# A minibinder for a CENP-V/GFA domain-containing protein

The surface this minibinder covers is a patch of aromatic and aliphatic side chains on β-strands, bordered by acidic and polar residues, many in loops. It belongs to a CENP-V/GFA domain-containing protein from Dothideomycetes. All complexes here are modeled, and the binding outcomes drawn from them are predictions, not measurements.

Target: MAQSSDTTGPVTAACHCGAVKITVSRKPKEINECQCTLCRRYRAAWAYYDPTDVDVLVMNDTQPREYLWGDREIRFRFCGACGCVTHWRSVDEGGQEMGVNTRMMHPDLLRDANRKVDNEQLSVPLKSRDSAHPEDQARYL

Starting binder: MPFMAERLRLFREIYREVRETGEPYEEVLERFRRRYGGRAAFSKNAKRDVRVFFERIGADASEEELEEFFDRIRERNR

A model of the two together, with the target as the first chain:
């Protein structure tokens, strides 16, 4: 039976096709499920690390893609082959924080993590927007 | 944004500390910069929003007025 008590060493994450592999120094202690319109669509579950604790390896010549929006403070990176959102990085080069999408990790690594749901940017109920112009409603989906 | 909750929490802490100590907000902000600099929740935009709040609304604002200001922050990046 596999031992799951070894929690102090590096753990790995990967996109579905394996082209993007991420090694973090420790398994996640906390997981943040941001409910903003973008993170909701990704169904992302973020663990935060200092970038010096994270190694991102891209294999098979796949170039990771990135997406920025809003104030363009961070880059959301995804595998160019399979589309998995793997991590985010601050646009600010002096940033000491990044997010790794724990959806890319084996679920057994997440059992002990404290999970939080961040509803600060939860979508506005549709009833309050029924009279809005159609293109405005699409922006608030 | 995957750091909005922490961003607003730090902002509330700054607001409350300014009110409790009576210090200029710049002094409190500098202490927070030393502790939290480098975090996405405490970026240039986060600090700018703190400055705008204290310069335009002021430390005398109620917590309800603070929360109304937070709605603008939330909406800017919806």
């Amino acid at each position: 039976m596999a031992q799951s008590s070894d929690t102090t060493g590096p753990v790995t994450a990967a996109c579905h096709c394996g082209a993007v592999k991420i090694t973090v120094s420790r398994k996640p202690k906390e997981i943040n499920e941001c409910q903003c319109t973008l993170c909701r669509r990704y169904r992302a579950a973020w663990a935060y690390y200092d970038p010096t604790d994270v190694d991102v390896l891209v294999m098979n010549d796949t170039q990771p893609r990135e997406y920025l929006w809003g104030d363009r403070e961070i880059r959301f990176r995804f595998c160019g082959a399979c589309g998995c959102v793997t991590h985010w990085r601050s646009v600010d080069e002096g940033g000491q924080e990044m997010g790794v999408n724990t959806r890319m990790m084996h679920p057994d690594l997440l059992r002990d993590a404290n999970r939080k749901v961040d509803n600060e940017q939860l979508s506005v109920p549709l009833k309050s927007r029924d009279s809005a112009h159609p293109e405005d409603q699409a922006r608030y989906l | 944004m995957p750091f909005m909750a922490e961003r607003l929490r730090l902002f509330r802490e700054i607001y409350r500390e300014v009110r409790e100590t009576g210090e200029p907000y710049e002094e409190v902000l500098e202490r927070f910069r030393r502790r939290y600099g480098g975090r996405a929740a405490f970026s240039k935009n986060a600090k700018r929003d703190v400055r705008v709040f204290f310069e335009r609304i002021g430390a005398d604002a109620s917590e309800e007025e603070l929360e109304e200001f937070f709605d603008r922050i939330r909406e800017r990046n919806r």

The 78-residue binder meets this surface with both ends and a middle loop. Its Pro2 lies against target Trp46, Tyr48, Ile74, Phe76 and Trp88, while polar side chains reach target Asp71, Glu73 and Glu120. Each variant edits the working design, the best binder so far.

## 1. L8M, R76K, N77M

With L8M, R76K and N77M, the binder comes out behind in the prediction. Met8, in the first helix, touches target Glu120 as leucine does. In the last helix, Lys76 loses the salt bridge to target Asp71, and Met77 only grazes that residue, where asparagine forms hydrogen bonds. A looser hold on Asp71 may be the cost, though no edit is isolated.

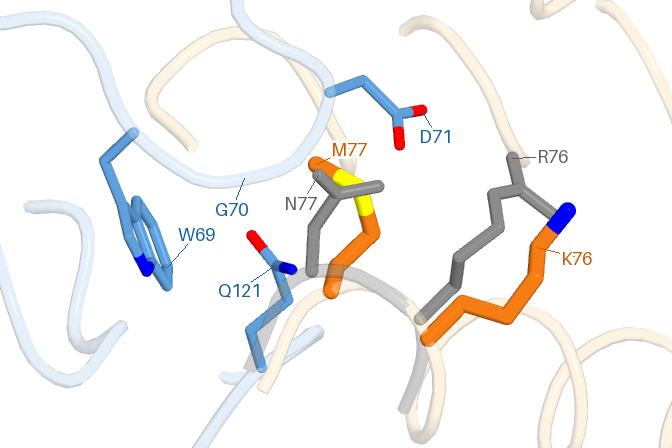
N77M and R76K near target Trp69, Asp71 and Gln121, with old side chains gray, new ones orange and target residues blue. Dashes in these pictures mark polar contacts in a single prediction; the text follows the consensus of the predictions, so the two can differ.

## 2. P2L, R78M

P2L with R78M gives a poorer predicted binder. Leu2 stays in the hydrophobic patch but gives up proline's contacts with target Asn32, Tyr48 and Ile74, reaching Cys34 and Cys39 instead. At the C-terminus, Met78 trades hydrogen bonds to the backbone of target Gln121 and Leu122 for other contacts, including Val124 and Tyr140. Either exchange could be responsible.

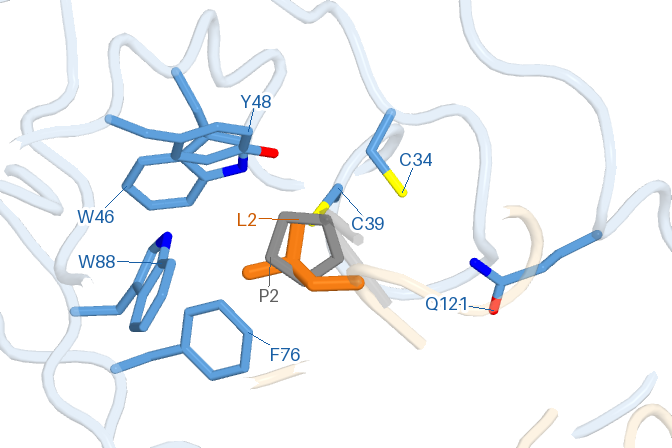
P2L among target Cys34, Cys39, Trp46, Tyr48, Phe76 and Trp88.

## 3. N77G

N77G leaves predicted affinity about the same. Glycine keeps the backbone hydrogen bond to target Gln121 but loses asparagine's bonds to Asp71, which therefore seem dispensable in this setting. The starting binder remains the working design.

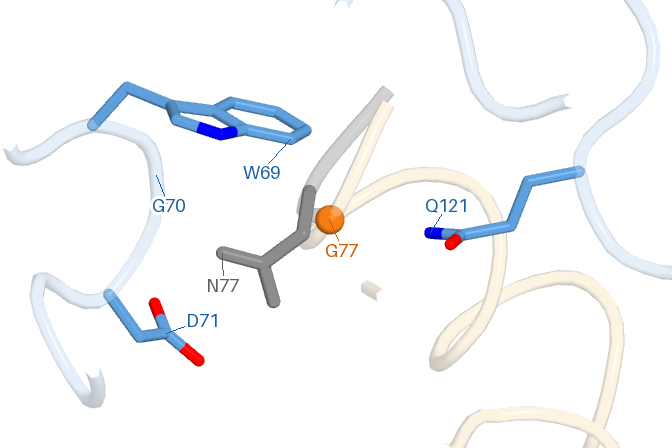
N77G beside target Trp69, Gly70, Asp71 and Gln121.

## 4. E6D, R74Y, R76V

After E6D, R74Y and R76V, predicted affinity falls steeply. Asp6 avoids a close approach to the like charge of target Glu97. However, replacing binder Arg74 and Arg76 removes their salt bridges to target Glu120 and Asp71, and the binder shifts position. Losing these charge pairs probably outweighs any relief from repulsion.

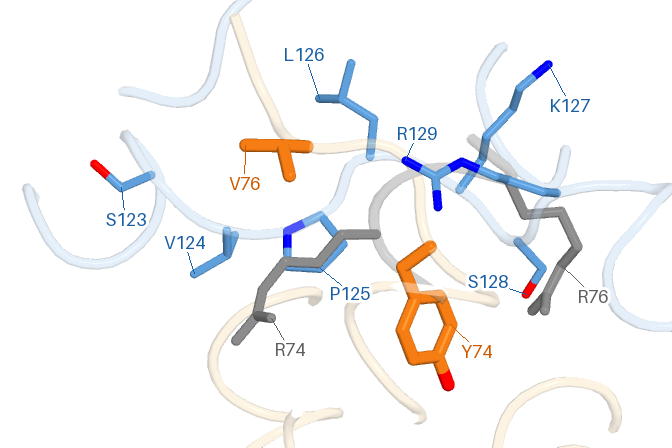
R74Y and R76V near target Ser123 through Arg129, with the old binder laid onto the new pose.

## 5. F3P, M4L, A5R

The variant carrying F3P, M4L and A5R is much less likely to bind, by the model. Pro3 lacks phenylalanine's contact with target Trp88, and Leu4 lacks methionine's with Glu120. Arg5 gains a salt bridge to target Asp118 but approaches the positive Lys116. Thinner packing and repulsion may both contribute.

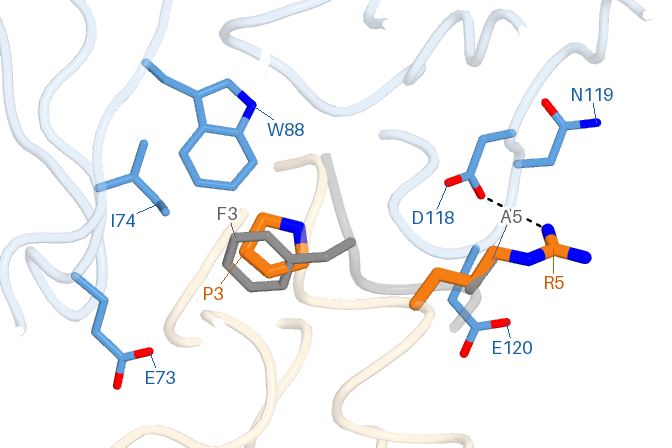
A5R and F3P with target Ile74, Trp88, Asp118 and Glu120.

## 6. R7D, G38A, R74Y

Together, R7D, G38A and R74Y are expected to hurt badly. The model cannot place this variant reliably, so its contacts are unknown. The edits remove arginines paired with target Glu73 and Glu120, and restrict a flexible glycine whose backbone bonds to target Gln96. A poorer charge match with the acidic border is a plausible cause.

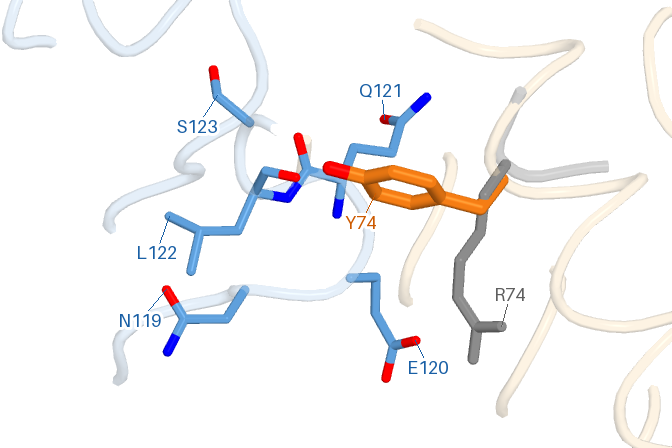
R74Y near target Glu120 and Gln121, with the variant laid onto the earlier design's pose.

## 7. A5H, R78N

A5H with R78N comes out ahead in the prediction. Where Ala5 offers only a backbone hydrogen bond to target Asp118, histidine rests against Asp118 and Glu120 and hydrogen-bonds to the latter. Asn78 keeps a bond to the backbone of target Gln121, loses Leu122, and adds Thr37 and Arg139. Either polar side chain may suit the border better, and both enter the working design.

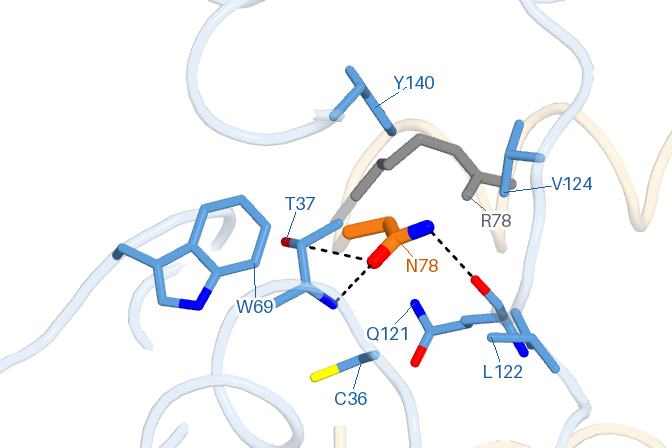
R78N among target Thr37, Trp69, Gln121 and Leu122.

## 8. A40H, R76G

A40H and R76G make a far poorer predicted binder. In the middle loop, His40 keeps alanine's contacts with target Trp88 and Glu97 and adds Glu73, Ile74 and Ser90. Gly76 forfeits the salt bridge to target Asp71 and may loosen its helix. That loss, or crowding by the histidine, could explain the result.

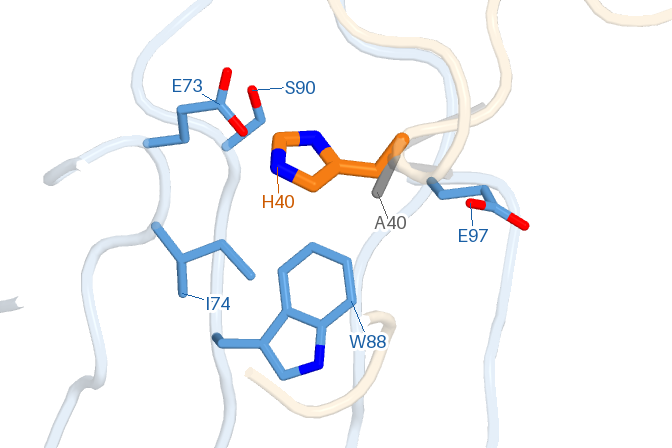
A40H against target Glu73, Ile74, Trp88, Ser90 and Glu97.

## 9. P2I, R76Y

With P2I and R76Y, predicted affinity drops sharply. No trustworthy complex emerges, so only the old contacts offer clues. Branched isoleucine may fit the aromatic patch less well than proline's compact ring, and tyrosine cannot replace arginine's charge opposite target Asp71.

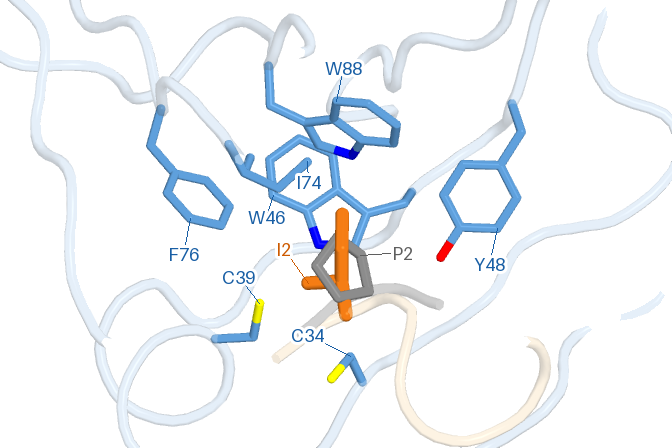
P2I among target Trp46, Tyr48, Ile74, Phe76 and Trp88.

## 10. M1H

M1H raises predicted affinity. Methionine merely leans on target Glu73, whereas histidine hydrogen-bonds to it and touches Ile74. A polar ring seems well suited to this boundary between acidic and hydrophobic surface. Other contacts also adjust, with binder Arg7 gaining a salt bridge to target Asp71. The working design takes on His1.

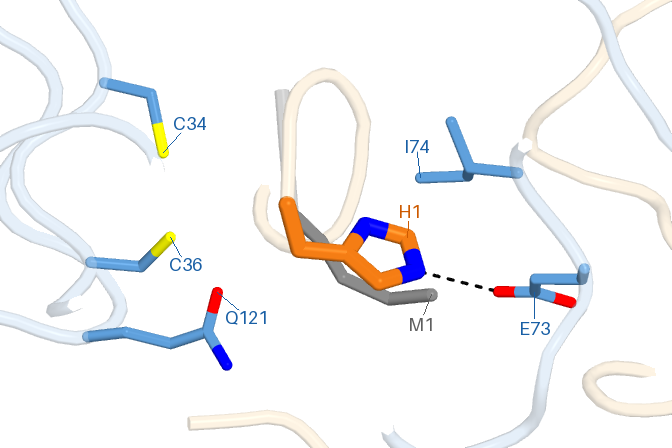
M1H beside target Glu73, Ile74 and Gln121.

## 11. N77G, N78Q

N77G paired with N78Q comes out far behind in the prediction. Gly77 again lets go of target Asp71, while the longer Gln78 loses asparagine's hydrogen bonds to target Thr37. Binder His1 also switches from target Glu73 to Asp71. Because N77G alone is neutral in the starting binder, suspicion falls on N78Q or the combination, although the background now differs.

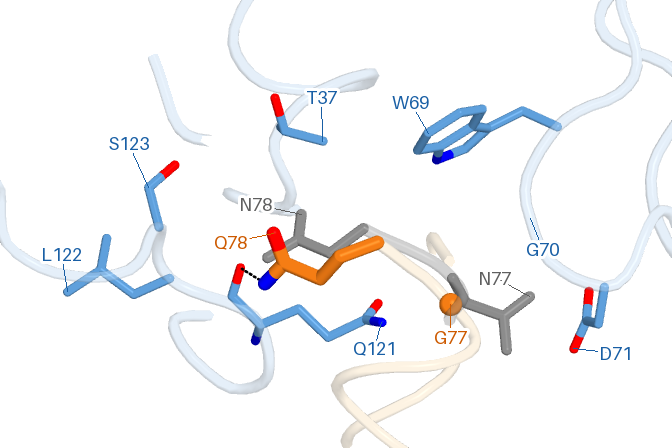
N78Q and N77G near target Thr37, Trp69, Asp71 and Gln121.

## 12. S43V, N78F

By the model, S43V and N78F make binding much less likely, and the binder's placement becomes uncertain. In the working design, Ser43 hydrogen-bonds to target Glu73 and Asn78 to target Thr37. Nonpolar side chains cannot make those bonds, which may account for the decline.

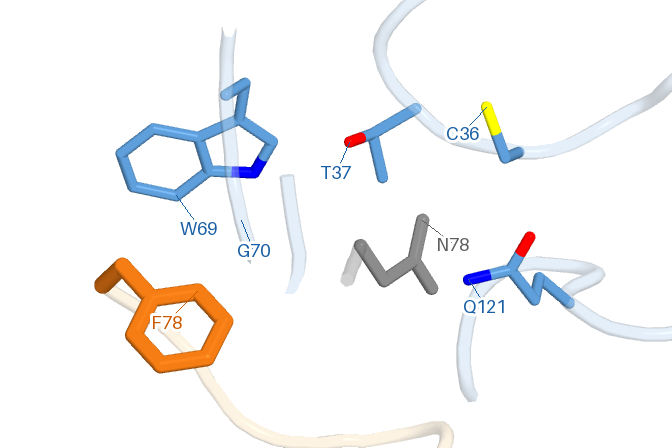
N78F near target Thr37, Trp69 and Gln121, with the variant laid onto the earlier design's pose.

## 13. R7K

R7K finishes roughly level in the prediction and is not adopted. Arginine bridges to target Asp71 and Glu73, while lysine pairs only with Glu73. A positive charge facing Glu73 appears to be enough at this position.

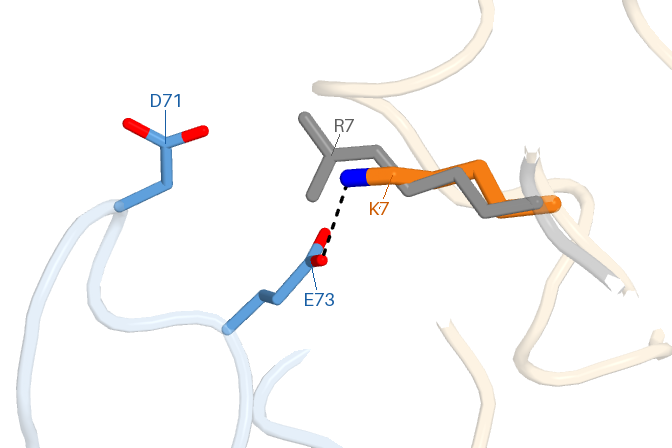
R7K opposite target Asp71 and Glu73.

## 14. R7K, E65A, F70L

Combining R7K with E65A and F70L gives a better predicted binder, and all three edits are carried forward. Lys7 again pairs only with target Glu73. Binder positions 65 and 70, in the last helix, have no lasting contact with the target before or after. Since R7K alone is neutral, they may help indirectly, perhaps by adjusting that helix. Binder Asn78 regains a backbone bond to target Arg139, but the contacts do not clearly explain the gain.

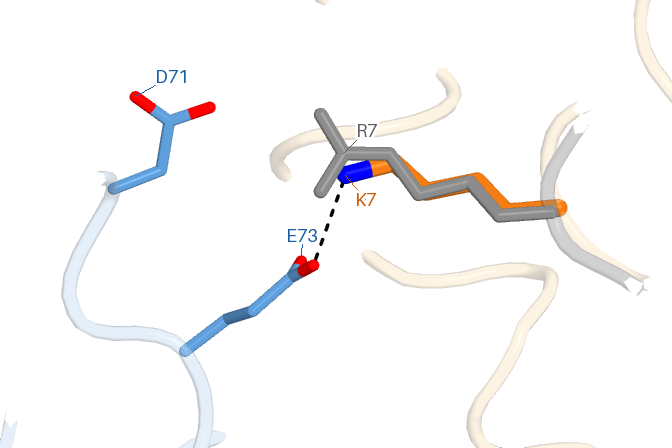
R7K in this variant, with target Asp71 and Glu73.

## 15. G38L, S43H, R76K

Predicted affinity falls a long way with G38L, S43H and R76K. Leu38 preserves the backbone bond to target Gln96, and Lys76 this time keeps the salt bridge to Asp71. His43 abandons serine's hydrogen bond to target Glu73 and touches Asp92. That lost bond, or loop strain from replacing glycine, is a possible cause.

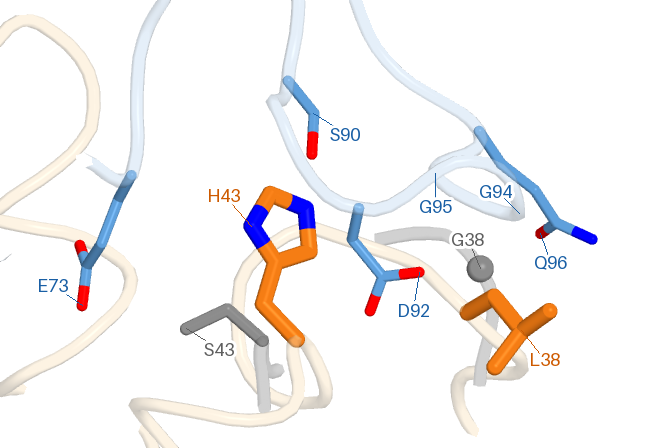
G38L and S43H near target Glu73, Asp92 and Gln96.

## 16. P2F, N78Q

P2F and N78Q are expected to hurt greatly, and the model finds no dependable arrangement for the complex. Phenylalanine may be too bulky for proline's place among the target aromatics. Glutamine at binder position 78 is already suspect from variant 11, so the blame cannot be assigned.

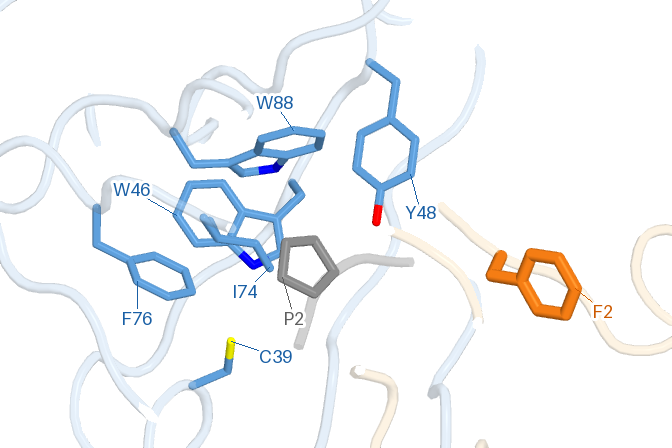
P2F among target Trp46, Tyr48, Phe76 and Trp88, with the variant laid onto the earlier design's pose.

## What the predictions favor

The best design is variant 14, a far better predicted binder than the start, with a confidently modeled interface. It carries M1H, A5H, R7K, E65A, F70L and R78N.

Final binder: HPFMHEKLRLFREIYREVRETGEPYEEVLERFRRRYGGRAAFSKNAKRDVRVFFERIGADASEEALEEFLDRIRERNN

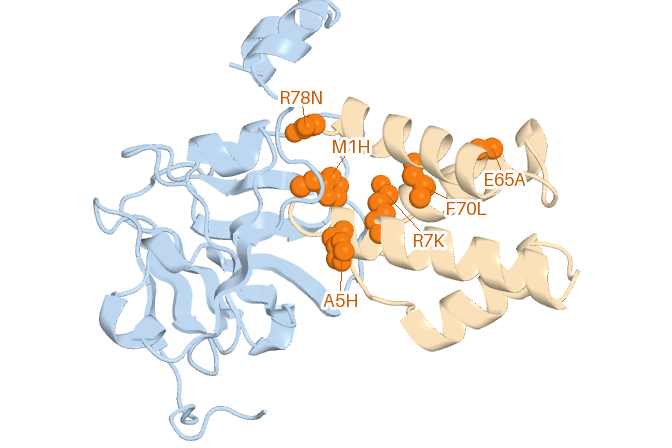
The whole final complex, with the target pale blue, the binder pale orange and side chains that differ from the start as orange spheres.

The predictions favor a compact hydrophobic center with polar contacts around it. Binder Pro2 occupies the aromatic patch, and Phe3 covers target Ile74 and Trp88. The acidic border is matched by positive side chains: binder Lys7 or Arg7 at target Glu73, Arg74 at Glu120, and Arg76 at Asp71. Hydrogen bonds complete the interface, from binder His1 and Ser43 to target Glu73, His5 to Glu120, and Asn78 to Thr37 and Gln121. Among the gains, only that of His1 is isolated.

The predictions discourage larger hydrophobic residues at binder position 2, loss of positive charge at 74 or 76, added bulk at loop positions 38, 40 and 43, and longer or nonpolar replacements for Asn78. These cautions rest on variants with several edits, so each is an inference about the individual position.